Student: The target is a hybrid cluster protein-associated redox disulfide domain-containing protein from Thermosyntropha, possibly just one domain of it: MLNKEMLVVDVVEKFPCTEEVFKKYEEKAGNCIMCSHLFNTLEAVSRDYGLDLEQFMQDLEQSIKKGERVIF

The starting binder is a nanobody, numbered sequentially along its chain: EVQLQASGGGFVQPGGSLRLSCAASGAIFNALAVGWFRQAPGKEREFVSAIIFGEGDKHYYADSVKGRFTISRDNSKNTVYLQMNSLRAEDTATYYCAWIFRDGSGRLIFYWGQGTQVTVSS

Where do they meet?

Tutor: The site combines hydrophobic target residues, including L7, V9, V12, M34, L38 and F39, with charged E13, E19 and K23. The nanobody uses all three CDR loops and part of its framework. Every structure and outcome here comes from prediction, with no binding measured.

Student: With R to L at position 102 and R to N at position 107, does the binder hold on more firmly?

Tutor: Yes, the prediction is a firmer hold. In CDR3, L102 gives up arginine's salt bridge to target E26 and its packing on M34, but N107 gains a hydrogen bond to target K23. Removing a positive charge near that lysine may help. This pair becomes the current lead.

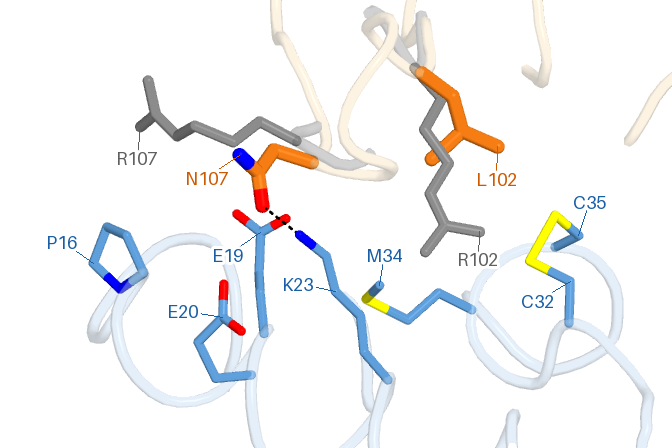
R to L at position 102 and R to N at position 107 near target E19, K23 and C35, with old side chains gray, new ones orange and target residues blue. In every panel, a dashed line is a polar contact in that particular model; the text counts only contacts that most of the models share.

Student: Does binding rise after L to D at position 32, A to Y at position 50 and S to Q at position 105?

Tutor: No, predicted binding falls sharply. Y50 in CDR2 reaches target L7, V9 and D10, but framework F47 loses target L7 and F39, suggesting crowding. D32 loses the packing on target C35, and Q105 the backbone hydrogen bond to target K23.

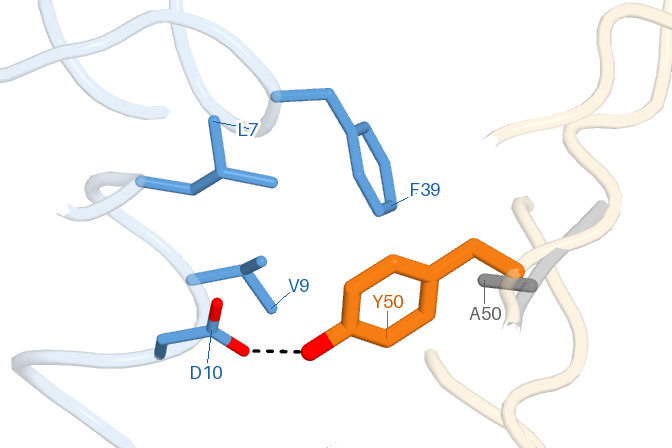
A to Y at position 50 near target L7, D10 and F39, with the old binder laid onto the new pose.

Student: Do A to G at position 50 and I to L at position 52 make a weaker or stronger partner?

Tutor: Stronger, in the model. Both CDR2 residues previously pack on target F39; now G50 only grazes it and L52 rests on target S36. The pair may give the F39 ring more room. Both substitutions join the lead.

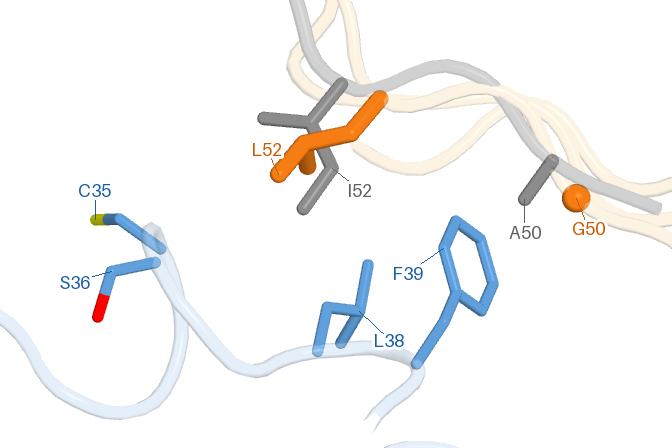
A to G at position 50 and I to L at position 52 near target S36 and F39.

Student: Tell me whether L to F at position 102 and L to Y at position 108 affect binding.

Tutor: They seem to: predicted binding weakens greatly. Yet F102 packs on target C32, M34 and C35, while Y108 keeps leucine's contacts and adds target L38 and a hydrogen bond to the M34 backbone. These gains leave the result unexplained.

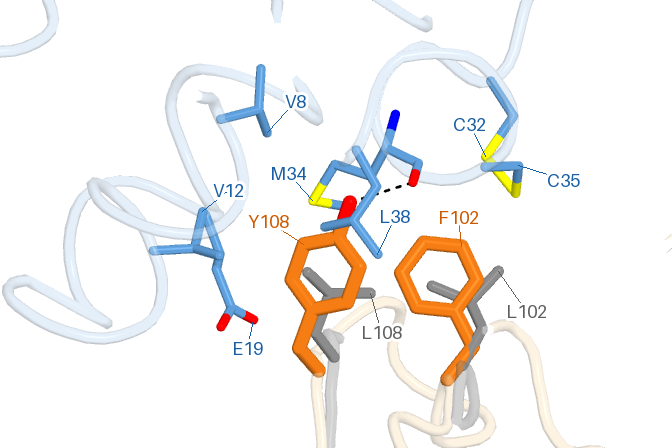
L to F at position 102 and L to Y at position 108 near target V12, M34 and C35.

Student: With L to F at position 102, S to R at position 105 and L to Q at position 108, is less affinity retained?

Tutor: Yes, far less is predicted, and no reliable pose emerges. The lead's L108 lies against target V12 and M34, a greasy patch that may suit polar glutamine poorly, though any of the three could be responsible.

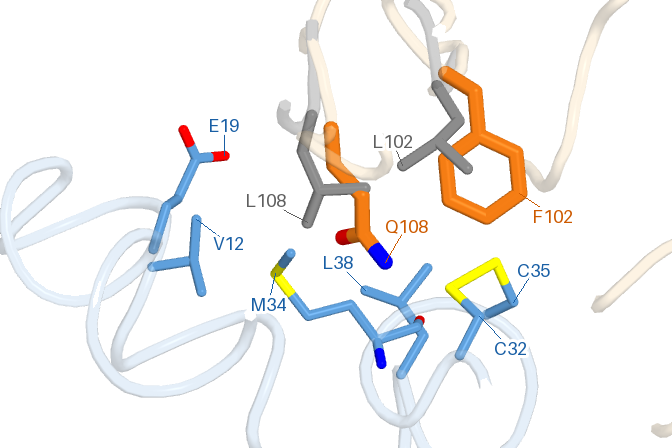
L to F at position 102 and L to Q at position 108, laid onto the lead's pose near target V12 and M34.

Student: Does binding stay the same with L to H at position 32, F to L at position 101 and L to W at position 102?

Tutor: No, it is predicted to increase. H32 in CDR1 keeps the packing on target C35 and adds a hydrogen bond to the target's M34 backbone. W102 covers target M34 and C35, a plausible match of broad ring and sulfur-containing side chains, where leucine only brushes C32 and C35. Position 101 has no steady contact either way. All three carry forward, with the credit unresolved.

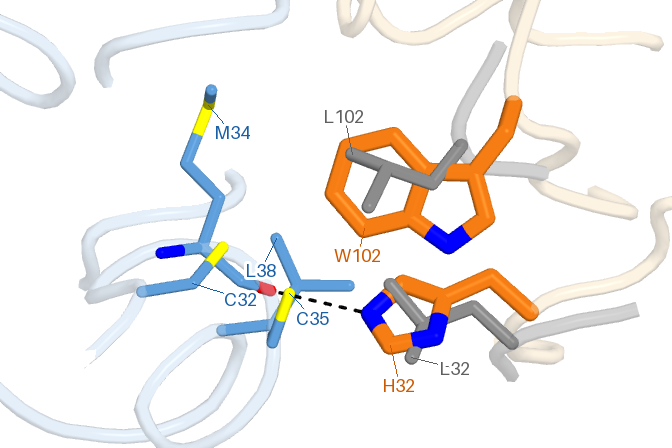
L to H at position 32 and L to W at position 102 near target M34 and C35.

Student: Is the hold firmer with L to I at position 52, E to D at position 55 and I to R at position 100?

Tutor: No, the modelled hold is much looser, and the pose changes. I52 moves from target S36 and L38 to V9, V12 and E13. R100 trades target L38 for L7 and a salt bridge with D10, so burying a charge in the original pose may be unfavorable. Position 55 makes no lasting contact.

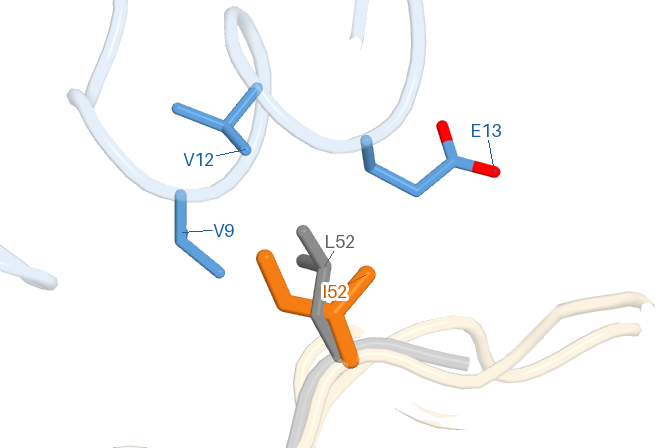
L to I at position 52 near target V9, V12 and E13, with the old binder laid onto the new pose.

Student: Does binding rise after L to I at position 52, G to S at position 106 and F to N at position 110?

Tutor: No, it drops steeply in the prediction, leaving no trustworthy pose. The lead's F110 in CDR3 spans target V9, V12 and E13, which small, polar asparagine probably cannot cover. The other substitutions alter residues touching target S36, L38 and K23.

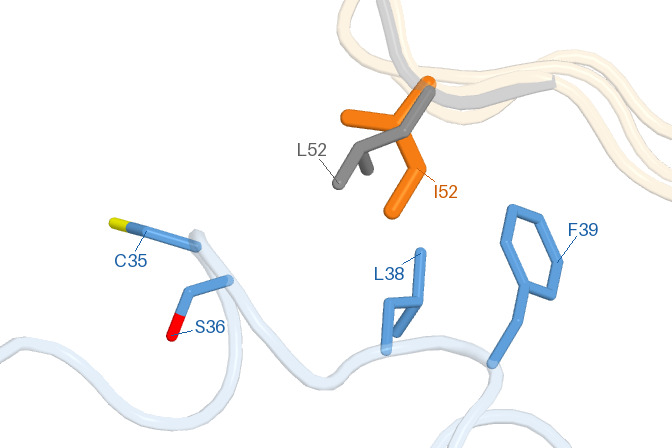
L to I at position 52, laid onto the lead's pose near target S36 and L38.

Student: Do N to G at position 107 and L to R at position 108 give a weaker or stronger partner?

Tutor: Much weaker, the model suggests. G107 has no side chain to hydrogen bond with target K23. R108 keeps leucine's contacts, but binder D103 comes close to the like-charged target E19, and binder H32 loses target M34 and C35.

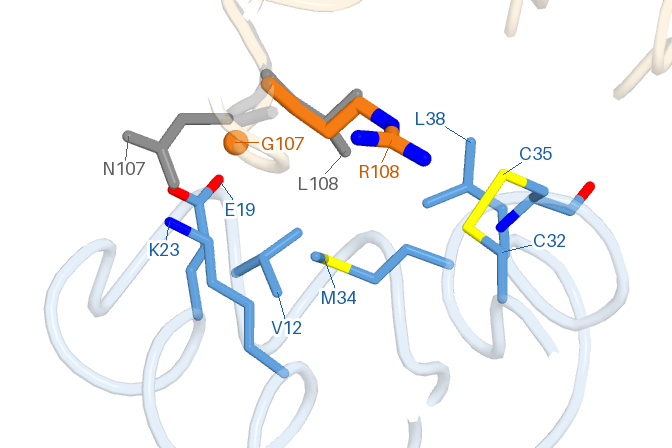
N to G at position 107 and L to R at position 108 near target E19, K23 and M34.

Student: Do W to H at position 102, L to R at position 108 and F to G at position 110 affect binding?

Tutor: They appear to: expected binding weakens greatly, with no dependable pose. Three hydrophobic side chains that cover target V9, V12, M34 and C35 disappear together, a likely cause.

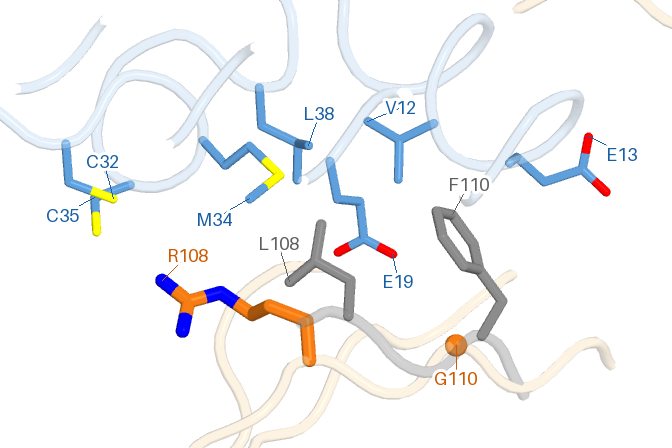
L to R at position 108 and F to G at position 110, laid onto the lead's pose near target V12, E13 and M34.

Student: With V to I at position 34 and G to A at position 106, is less affinity retained?

Tutor: Yes, far less, as computed. The contacts offer no explanation: binder residue 34 still skims target F39, and the backbone at 106 still bonds to target K23. Perhaps the loop needs glycine's flexibility.

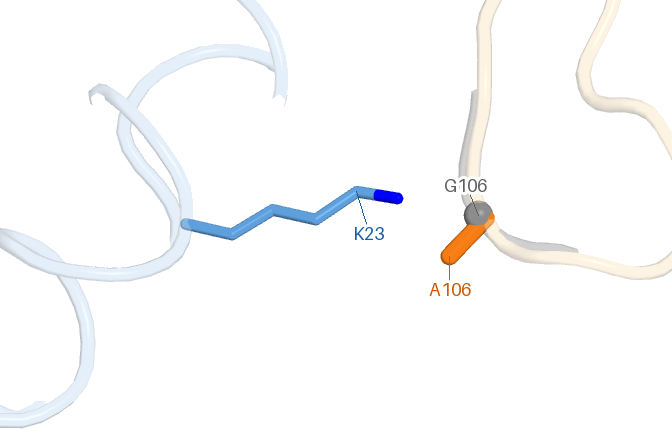
G to A at position 106 beside target K23.

Student: Is binding unchanged by G to A at position 35 and I to G at position 51?

Tutor: No, it is predicted to decrease. Binder A35 presses on target F39, which glycine only grazes, while binder I100 loses target L38, hinting again at crowding. Position 51 hardly meets F39 in either form, though losing isoleucine could loosen CDR2.

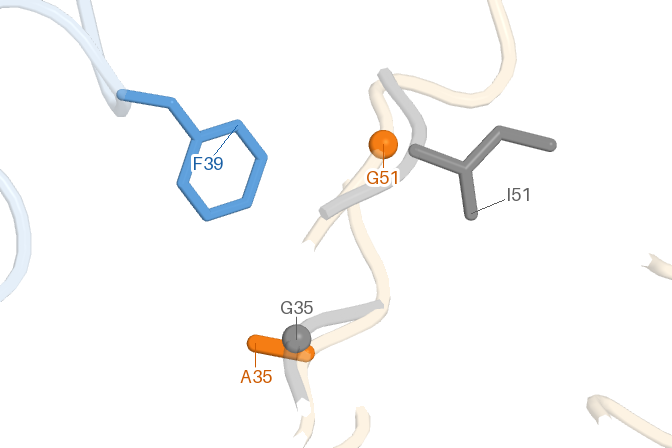
G to A at position 35 and I to G at position 51 near target F39.

Student: Is the hold firmer with H to R at position 32, L to V at position 52 and S to V at position 105?

Tutor: No, it is predicted to be far weaker. R32 keeps target C35 but loses the bond to the M34 backbone. V52 shifts from target S36 and L38 to F39, and V105 loses the backbone bond to target K23.

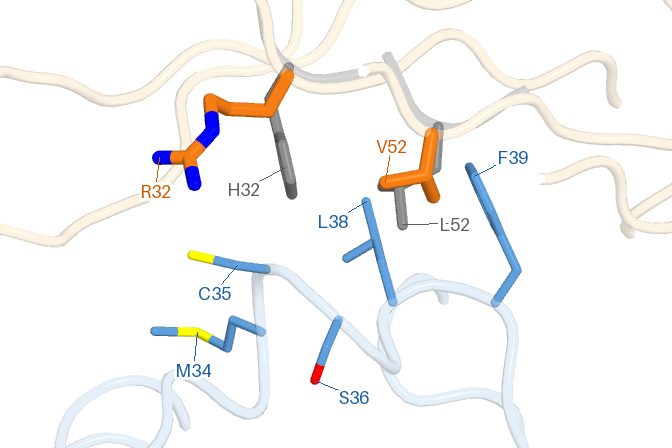
H to R at position 32 and L to V at position 52 near target M34, S36 and F39.

Student: Does binding rise after H to L at position 32, V to M at position 34 and N to R at position 107?

Tutor: No, modelled binding falls. L32 packs on target L38 but has no side-chain group to bond with the M34 backbone. R107 gains a salt bridge with target E20, yet both it and binder S105 lose their bonds to target K23. Binder residue 34 stays marginal.

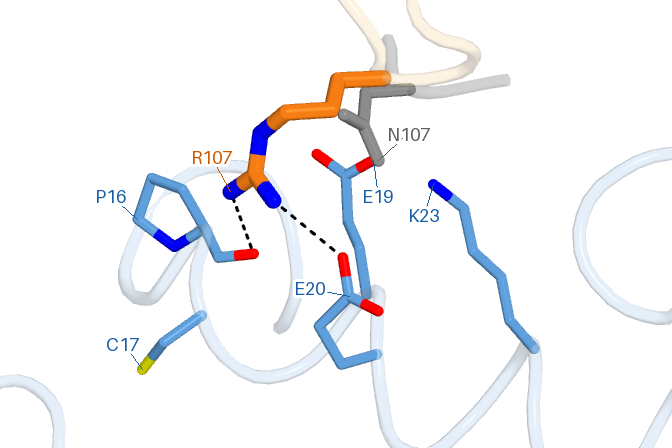
N to R at position 107 near target E19, E20 and K23.

Student: Do A to W at position 33 and I to L at position 100 make a weaker or stronger partner?

Tutor: Far weaker by prediction, and the pose is uncertain. The lead's A33 already sits against target F39, so tryptophan probably lacks room. Leucine may also fit target L38 differently from isoleucine.

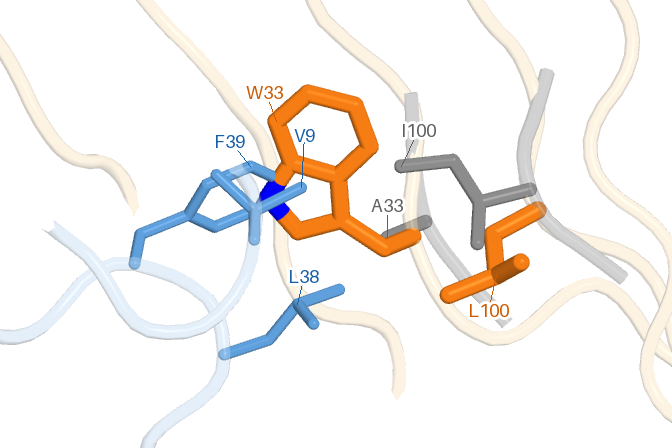
A to W at position 33 and I to L at position 100, laid onto the lead's pose near target L38 and F39.

Student: Tell me whether G to I at position 50 and F to L at position 110 affect binding.

Tutor: They seem to: computed binding weakens sharply, without a convincing pose. I50 adds bulk beside target F39, and L110 may cover target V9, V12 and E13 less well than a ring does.

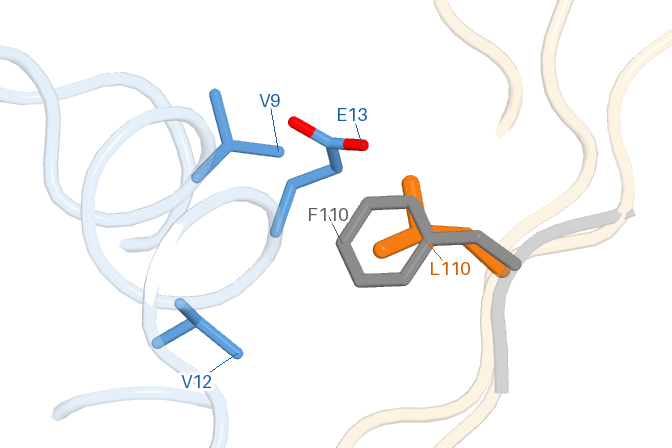
F to L at position 110, laid onto the lead's pose near target V9, V12 and E13.

Student: With L to G at position 52 and L to I at position 108, is less affinity retained?

Tutor: Yes, much less is expected. G52 gives up target S36 and L38. I108 keeps target E19 and M34, but binder H32 and S105 lose their hydrogen bonds, so the disturbance seems to spread across loops.

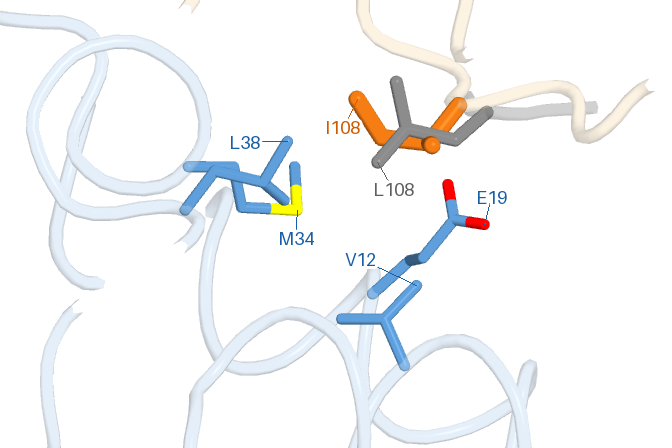
L to I at position 108 near target E19 and M34.

Student: Which design comes out best?

Tutor: The lead from round six, predicted to bind far better than the start, with a confidently modelled interface. Its changes are H32, G50, L52, L101, W102 and N107: EVQLQASGGGFVQPGGSLRLSCAASGAIFNAHAVGWFRQAPGKEREFVSGILFGEGDKHYYADSVKGRFTISRDNSKNTVYLQMNSLRAEDTATYYCAWILWDGSGNLIFYWGQGTQVTVSS

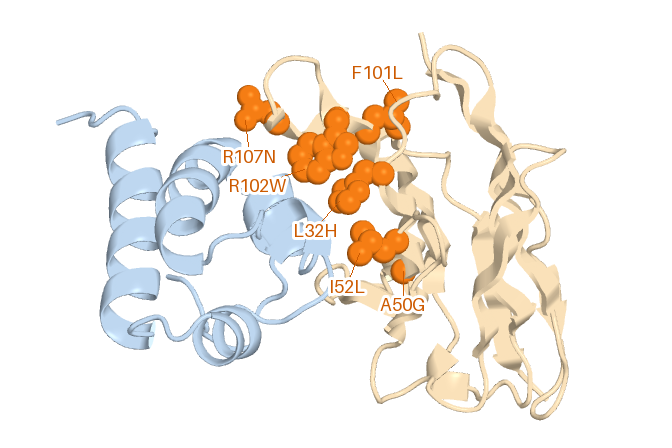
The final complex, with the target pale blue, the binder pale orange and side chains that differ from the start as orange spheres.

Student: What does this target want from a binder?

Tutor: The predictions favor hydrophobic cover with well-placed hydrogen bonds, though substitutions always come in groups, so individual roles are inferred. Binder A33, F47 and Y60 surround target F39, with glycines at 35 and 50 leaving room. Aliphatic L52 and I100 meet target L38. W102 and L108 cover target M34, while H32 bonds to its backbone. Aromatic F110 spans target V9, V12 and E13, and framework R45 pairs with E13. Neutral, polar N107 and the backbones of S105 and G106 hold target K23.

They disfavor extra bulk around target F39, arginine at binder position 100 or 107, and replacing L52, G106, L108 or F110, even with similar residues.